Researcher: The target is the crossover junction endodeoxyribonuclease RuvC from Alistipes.

Target sequence: MESPGSNSGRLTRSEILALDVATTTGYYSLHGSGAWRFHATRHRRTYLAFYRTLREFVLRHGIRRIVAEDVSFNAHNRDFRKLSELRGIVLLLSEELELLPVEFVNAASLKKFATGDGRADKGRMIAACIDDYRFHPSSHDEADAFLLFHYYVRKYRIR

Starting minibinder: QRLRAFVRLAAQSGPSAFDALRRTLRRRADAGDPDARRYYEVIQRYGDSGPDFMAELRRRRLI

The two are predicted to dock like this:
């Protein structure tokens, strides 16, 4: 399969949404960035809120490619299960809206891109945002999403 | 305000982020940003660590 993002300039930076998928989800695009927090007294509405928020953003801004950090699988960890379920919602939405396939990036690759060290801690990732991009994140989730966006843009030479 | 959120994050994210924060505050204070100047004045005296800096910001009600 050919690399996405190099297809004759059809995909542009304005059409990319980067996500750090979690119960607090970091996001970055040229249309806006931040963190989505879903505050319900019970987690039953978290999935619907996540789905609706993501879907509205994608449709409003003409997103065609979602880039997300990959999740380390551990079937016995409750937090891992929740993250896998949210990942499933992203995949479903991408298919529903006929977006380009979701691009998953592993954490070590992102860290190596951002800092030169695949095992960089959160502080070094934030420092990279500041020093290399003059980007001042409001959360580590936003920082990771910002760097994920630039990882994808550079790797595939998106215009 | 985004500057306040940024300061809170960077000051509590370890030495690399704190050093980058110090550089940013210096640069923006030199450029005339009054909020950055207030933070920079504190970090010059209470900048041994992020926690010390944050404690002083809270005492001064700047954060």
């Amino acid at each position: 399969m050919e690399s996405p993002g190099s297809n004759s300039g059809r995909l542009t930076r304005s059409e990319i949404l980067a996500l750090d998928v979690a119960t607090t989800t970091g996001y970055y695009s040229l249309h806006g960035s931040g963190a989505w927090r879903f505050h319900a007294t019970r987690h039953r509405r978290t999935y619907l809120a996540f789905y609706r928020t993501l879907r509205e953003f994608v449709l409003r801004h003409g997103i065609r490619r979602i880039v997300a950090e990959d999740v380390s699988f551990n079937a016995h960890n409750r937090d891992f299960r929740k993250l896998s379920e949210l990942r499933g919602i992203v995949l479903l939405l991408s298919e529903e809206l006929e977006l380009l396939p979701v691009e998953f990036v592993n954490a070590a690759s992102l860290k190596k891109f951002a800092t030169g060290d695949g095992r960089a801690d959160k502080g070094r990732m934030i420092a990279a945002c500041i020093d290399d991009y003059r980007f001042h994140p409001s959360s580590h989730d936003e920082a990771d999403a910002f760097l994920l966006f630039h990882y994808y843009v550079r790797k595939y030479r998106i215009r | 305000q985004r500057l306040r959120a940024f300061v809170r994050l960077a000051a509590q994210s370890g030495p690399s982020a704190f050093d980058a924060l110090r550089r940013t505050l210096r640069r923006r204070a030199d450029a005339g940003d009054p909020d950055a100047r207030r933070y920079y004045e504190v970090i010059q005296r209470y900048g041994d660590s992020g926690p010390d800096f944050m404690a002083e910001l809270r005492r001064r009600r700047l954060i």

Modeller: Every structure and binding effect here is computed, and none is measured.

Researcher: The first design changes the binder's R to Y at position 2, L to S at 9 and S to Y at 16. What happens?

Modeller: Predicted binding diminishes sharply, and the binder cannot be placed reliably. In the starting design, our baseline, R2 hydrogen-bonds to the target's H136 backbone and S138 and forms a salt bridge with its E142. L9 rests against target I126 and loop residues 137 to 139, and S16 against target R124. Losing both a charge pair and a hydrophobic side chain may explain the result.

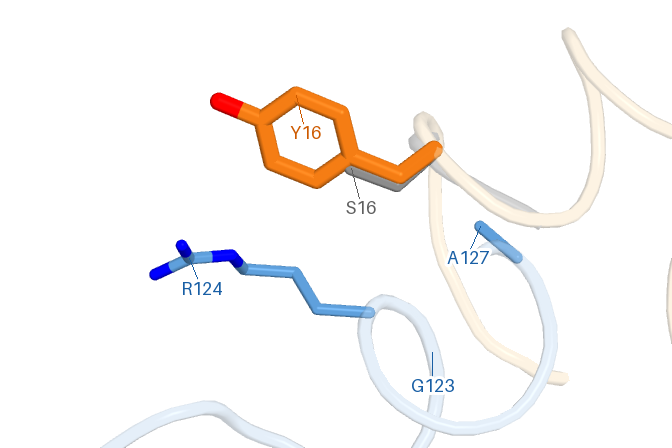
S to Y at binder position 16, with the old side chain gray, the new one orange and target G123, R124 and A127 blue. Only one of the repeated predictions is pictured each time, with dashes for its possible hydrogen bonds; the text follows the consensus of the predictions, so the two can differ.

Researcher: What about S to F at position 13 with A to M at 20?

Modeller: The pair is predicted to diminish binding greatly, leaving no dependable complex. Binder S13 only grazes the target, but A20, in the second helix, sits against target A127 and I130. There may be too little room for the larger residues.

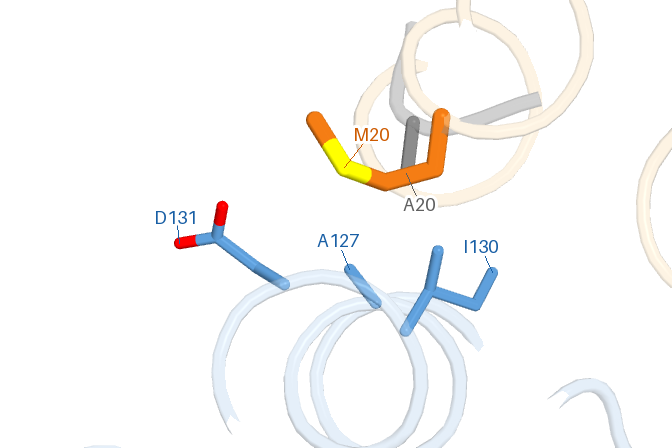
A to M at position 20, beside target A127, I130 and D131.

Researcher: And Q to S at position 12, S to D at 16 and R to M at 28?

Modeller: These are predicted to boost binding, and become the baseline. Binder M28 settles against target H136, which arginine hardly reached, while binder T24 now hydrogen-bonds to H136 and touches I130. D16 keeps the contact with target R124, whose positive charge may suit it, though the target's negative D121 is also near. Position 12 makes no lasting contact either way. No single change can take the credit.

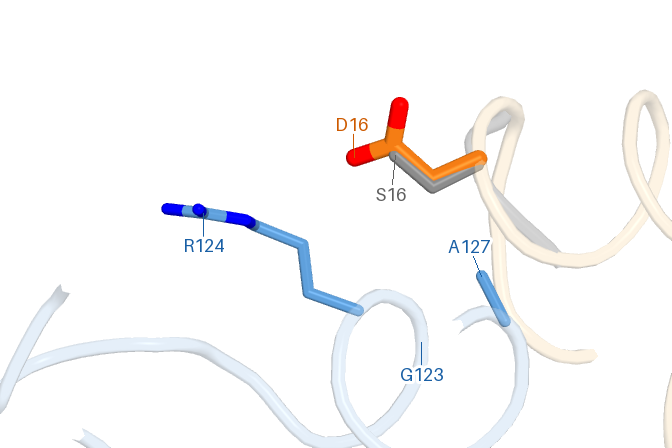
S to D at position 16, with target G123, R124 and A127.

Researcher: How do F to W at position 6 and R to E at 23 fare?

Modeller: Modelled binding diminishes steeply, with no trustworthy arrangement. F6, in the binder's first helix, lies against target I130, H136 and P137, where tryptophan may be too large. Binder R23 forms a salt bridge with target D131, which glutamate would probably repel.

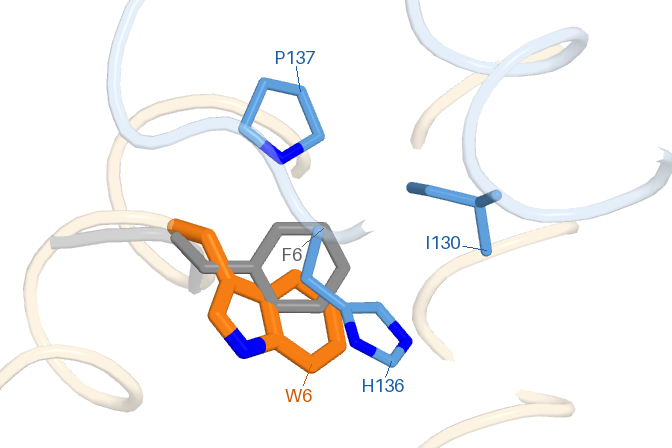
F to W at position 6, near target I130, H136 and P137.

Researcher: Suppose A to M at position 20 comes with S to V at 13?

Modeller: That is predicted to diminish binding heavily. V13 sits closer against target G123 and I126, and M20 adds target D131 to its contacts, but binder R2 and L9 both lose hold of target S138. The added bulk may shift the binder off that loop.

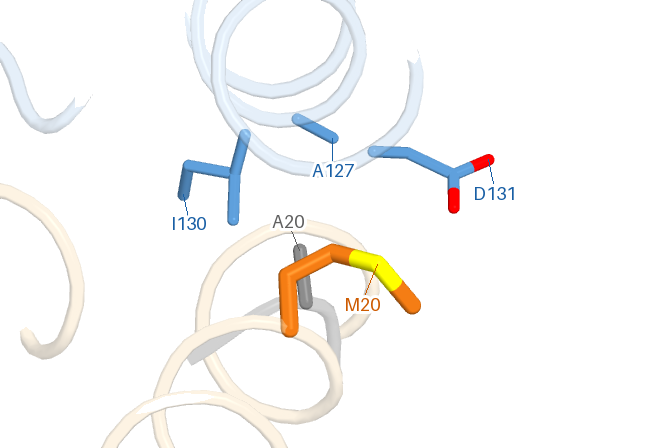
A to M at position 20, shown with target A127, I130 and D131.

Researcher: What of F to M at position 6, L to I at 9 and L to H at 21?

Modeller: Predicted binding diminishes greatly, and the placement becomes uncertain. Binder L21 only brushes target I130, whereas F6 and L9 cover the surface around target P137. Their replacements remain hydrophobic, so shape may matter, though the histidine could also contribute.

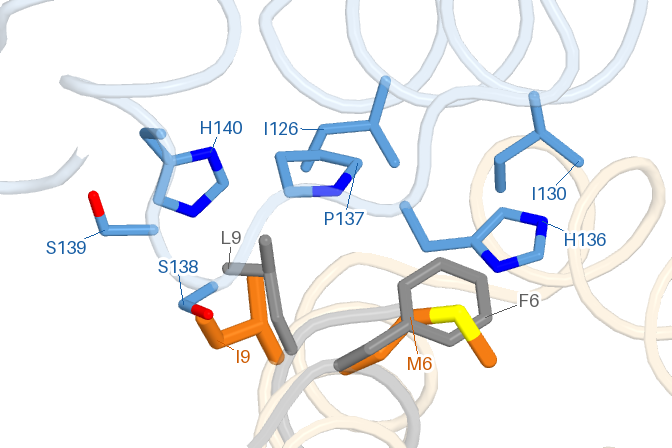
L to I at position 9 and F to M at 6, with target I126, I130 and H136 through H140.

Researcher: How about A to R at position 5 and T to A at 24?

Modeller: Together they are predicted to boost binding, giving a new baseline. R5 touches target S138, as alanine did. A24 gives up threonine's I130 contact and hydrogen bond to H136, and simply rests on that target histidine. Binder R27 gains a hydrogen bond to the target's I130 backbone, perhaps because the smaller residue lets the helix settle.

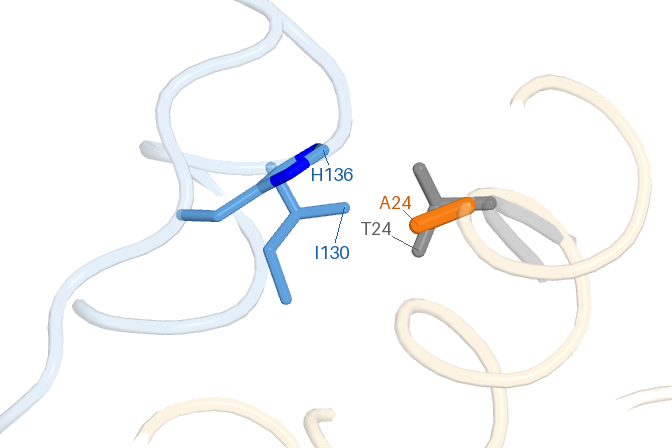
T to A at position 24, beside target I130 and H136.

Researcher: Then R to M at position 5 with R to Y at 23?

Modeller: A large loss of binding is predicted, without a credible complex. The changes replace the binder's R5 at target S138 and its R23 at target D131. Tyrosine cannot form that salt bridge, which is a plausible cause.

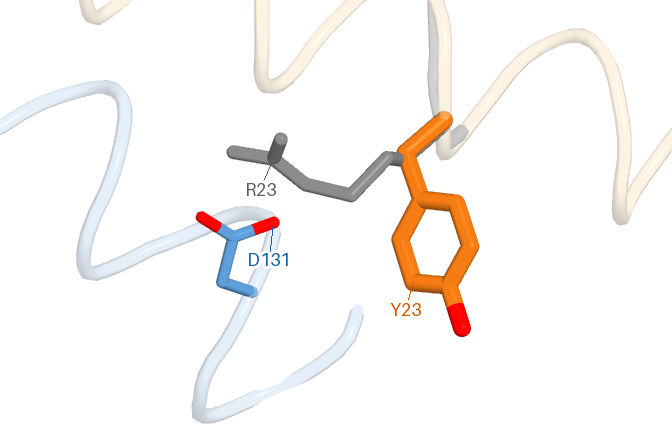
R to Y at position 23, with target D131.

Researcher: What do F to S at position 6 and L to W at 21 do?

Modeller: They are predicted to diminish binding. S6 hydrogen-bonds to target H136 but loses the ring's contacts with I130 and P137, and W21 still scarcely reaches I130. Binder R5 takes over the E142 salt bridge from R2, and A24 leaves target H136. The new polar contacts apparently do not repay the lost packing.

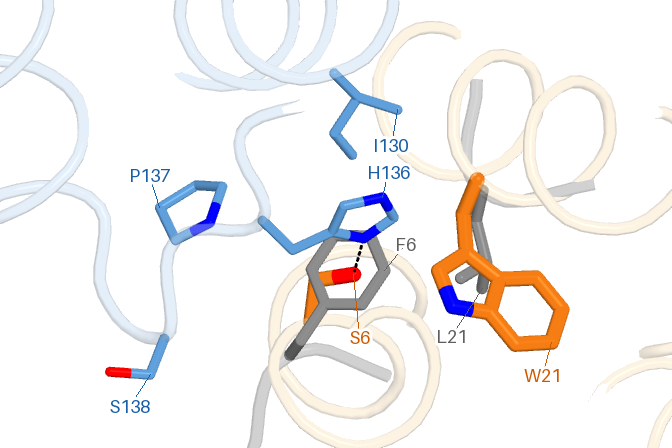
F to S at position 6 and L to W at 21, with target I130, H136, P137 and S138.

Researcher: And F to I at position 6, A to V at 20 and R to Y at 27?

Modeller: Expected binding diminishes sharply, and no clear fit emerges. Besides its backbone hydrogen bond, binder R27 lies along target R134 despite their like charges. Replacing it, removing the F6 ring and crowding position 20 could each hurt.

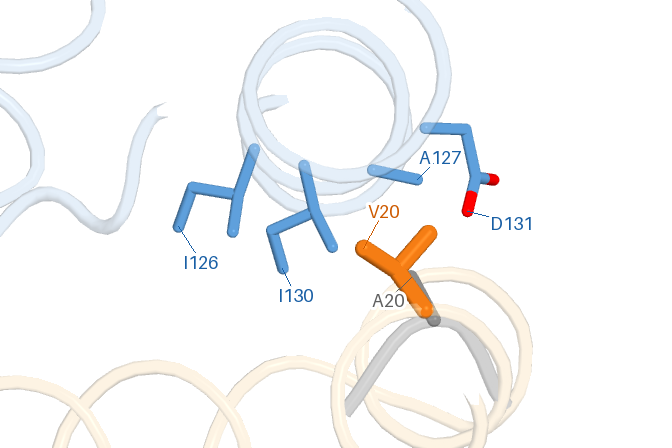
A to V at position 20, near target I126, A127, I130 and D131.

Researcher: What about R to S at position 5, A to W at 10 and R to I at 27?

Modeller: This design is predicted to diminish binding severely, with its position unresolved. Binder A10 just skims target I130, but tryptophan might collide there. Isoleucine also lacks the side-chain donor that R27 offers the target backbone.

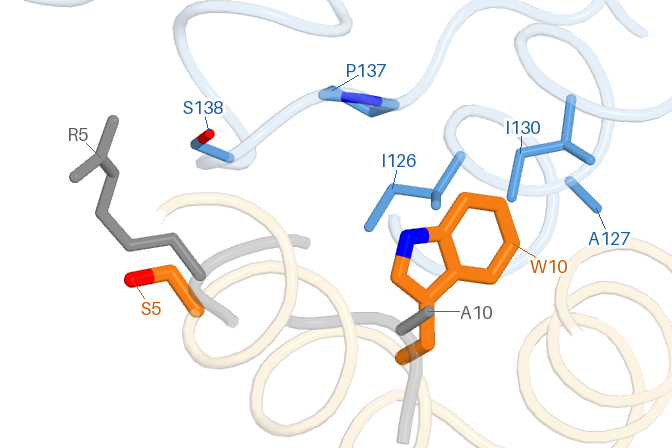
A to W at position 10 and R to S at 5, with target I126, A127, I130, P137 and S138.

Researcher: How does A to E at position 20 do with A to G at 24?

Modeller: Predicted binding diminishes greatly, and the model finds no convincing complex. Glutamate would put a negative charge near the target's hydrophobic A127 and I130 and acidic D131. Glycine removes the methyl group touching target H136 and may loosen the helix.

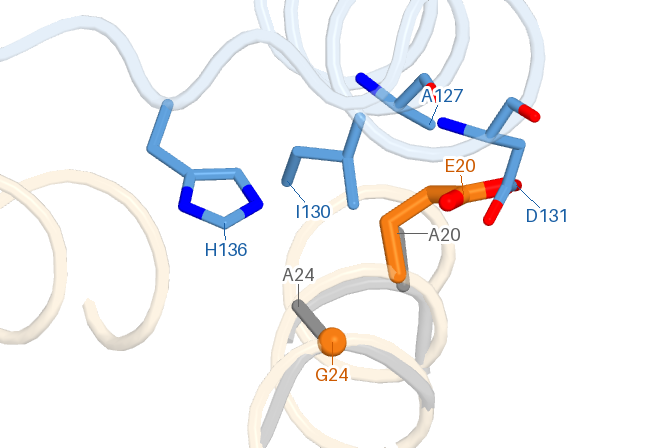
A to E at position 20 and A to G at 24, with target A127, I130, D131 and H136.

Researcher: And F to N at position 6, S to T at 13 and R to Y at 27?

Modeller: These are predicted to diminish binding steeply, with no reliable docking. The change at 13 is modest, so the likelier causes are losing the binder's ring against target P137 and its arginine against target I130 and R134.

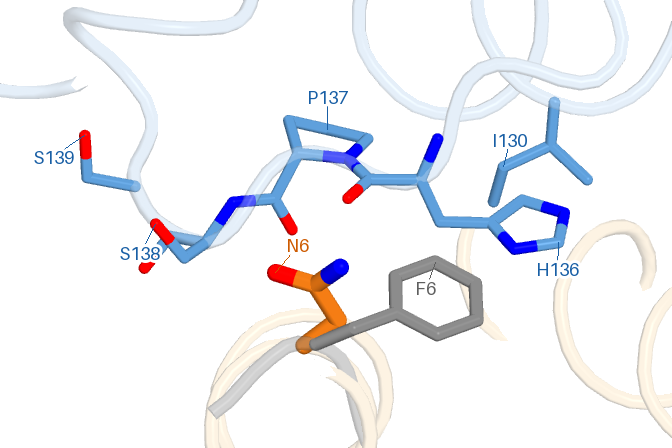
F to N at position 6, with target I130 and H136 through S139.

Researcher: What happens with A to L at position 20 and R to A at 27?

Modeller: Computed binding diminishes by a wide margin. L20 reaches target D131 as well as A127 and I130, but A27 makes no persistent contact. Binder L9 loses target S138, and D16 loses R124. As with methionine, bulk at 20 may displace the binder, though losing R27 clouds that reading.

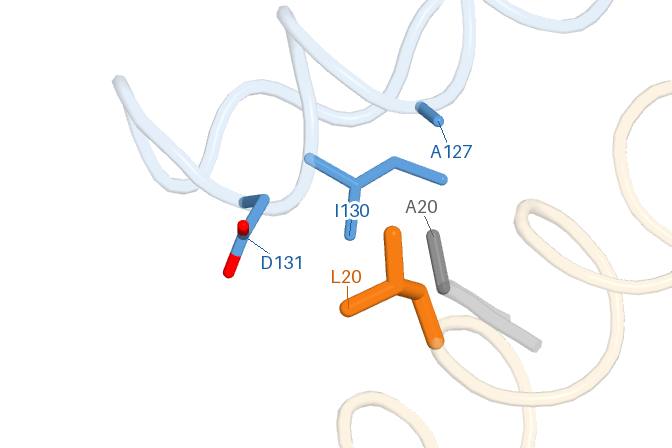
A to L at position 20, beside target A127, I130 and D131.

Researcher: What about L to N at position 9, S to Y at 13 and P to E at 51?

Modeller: Binding is predicted to stay about level, so the baseline stands. N9 loses target I126 but hydrogen-bonds to the target backbone at P137 and H140, still touching S138 and S139. Y13 now covers I126, along with target K122 and H140, and may compensate. Position 51 stays out of contact.

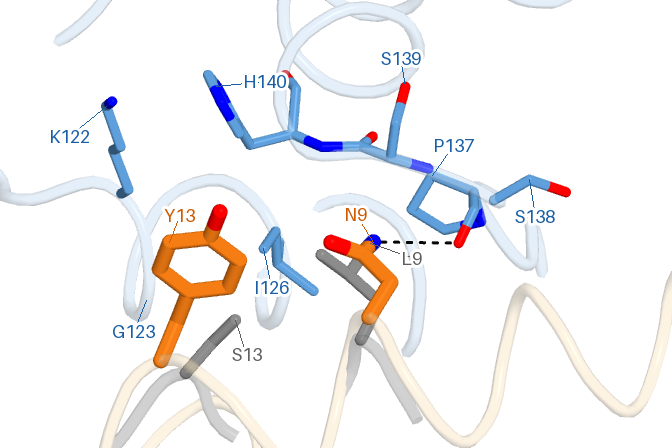
L to N at position 9 and S to Y at 13, with target K122, G123, I126 and P137 through H140.

Researcher: And R to V at position 2 with R to I at 27?

Modeller: The two are predicted to diminish binding drastically, leaving the placement in doubt. Neither hydrophobic side chain can reproduce the arginines' hydrogen bonds to the target backbone, and valine cannot pair with target E142.

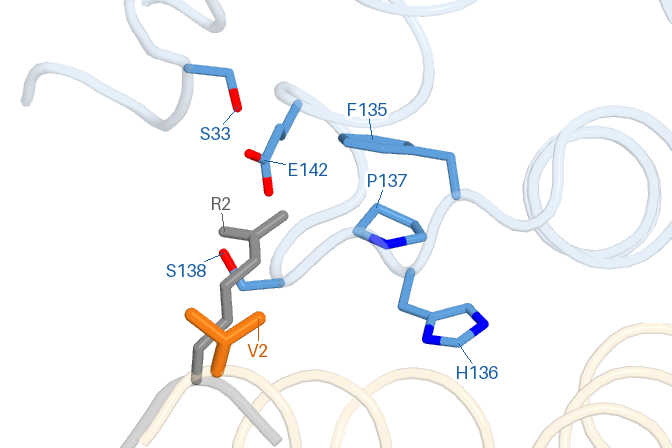
R to V at position 2, with target S33, F135 through S138 and E142.

Researcher: How about F to V at position 6, R to N at 23 and A to I at 24?

Modeller: Modelled binding diminishes sharply, with no settled complex. Valine probably covers less of target I130 and P137, asparagine has no charge for D131, and isoleucine may crowd H136.

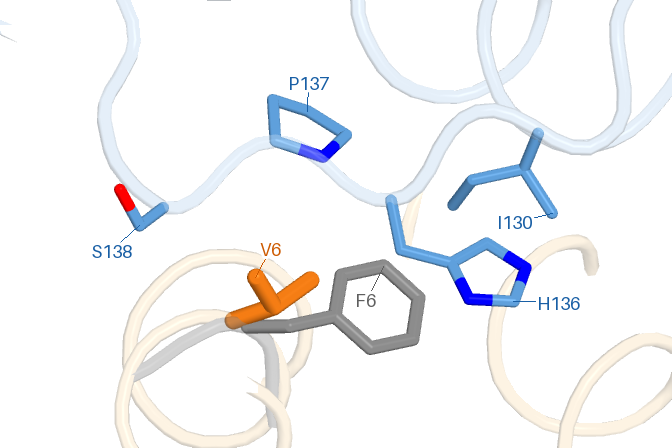
F to V at position 6, near target I130, H136, P137 and S138.

Researcher: What of F to Q at position 6, A to Y at 17 and R to V at 27?

Modeller: They are predicted to diminish binding greatly, and the binder's location is unclear. Binder A17 fits against target G123 and I126, where tyrosine may lack space, and the F6 ring and R27 are gone too.

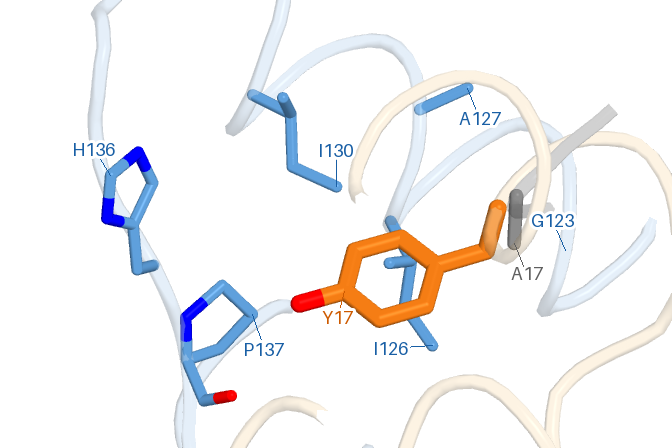
A to Y at position 17, with target G123, I126, A127, I130, H136 and P137.

Researcher: Which design is best overall?

Modeller: The baseline carrying A to R at position 5, Q to S at 12, S to D at 16, T to A at 24 and R to M at 28. Its modelled interface is confident, and its predicted binding is far better than the start's.

Final sequence: QRLRRFVRLAASSGPDAFDALRRALRRMADAGDPDARRYYEVIQRYGDSGPDFMAELRRRRLI

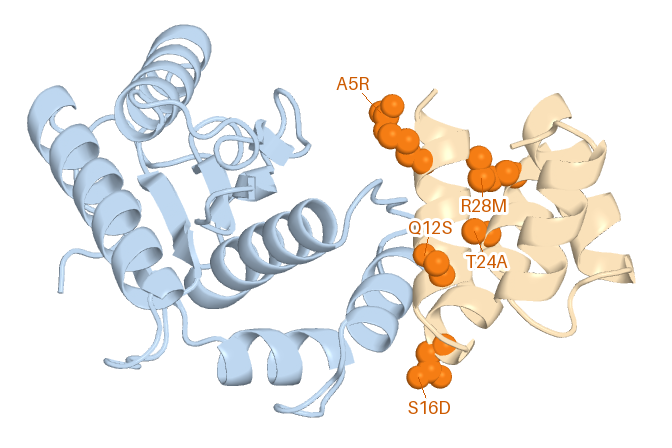
The final complex, with the target pale blue, the binder pale orange and side chains that differ from the start as orange spheres.

Researcher: So what does this target want from a binder?

Modeller: The predictions favor phenylalanine at binder position 6 against target I130, H136 and P137, with leucine at 9 beside it, although asparagine there is tolerated in a design with tyrosine at 13. They favor small residues at 17 and 20 against the target helix, and alanine at 24 and methionine at 28 on target H136. Around these, binder arginines at 2, 23 and 27 engage target E142, D131 and the backbone, while R5 and D16 touch target S138 and R124.

They argue against enlarging position 20, replacing F6 or removing the arginines at 2, 23 and 27. Since changes always come in groups, each of these preferences is an inference.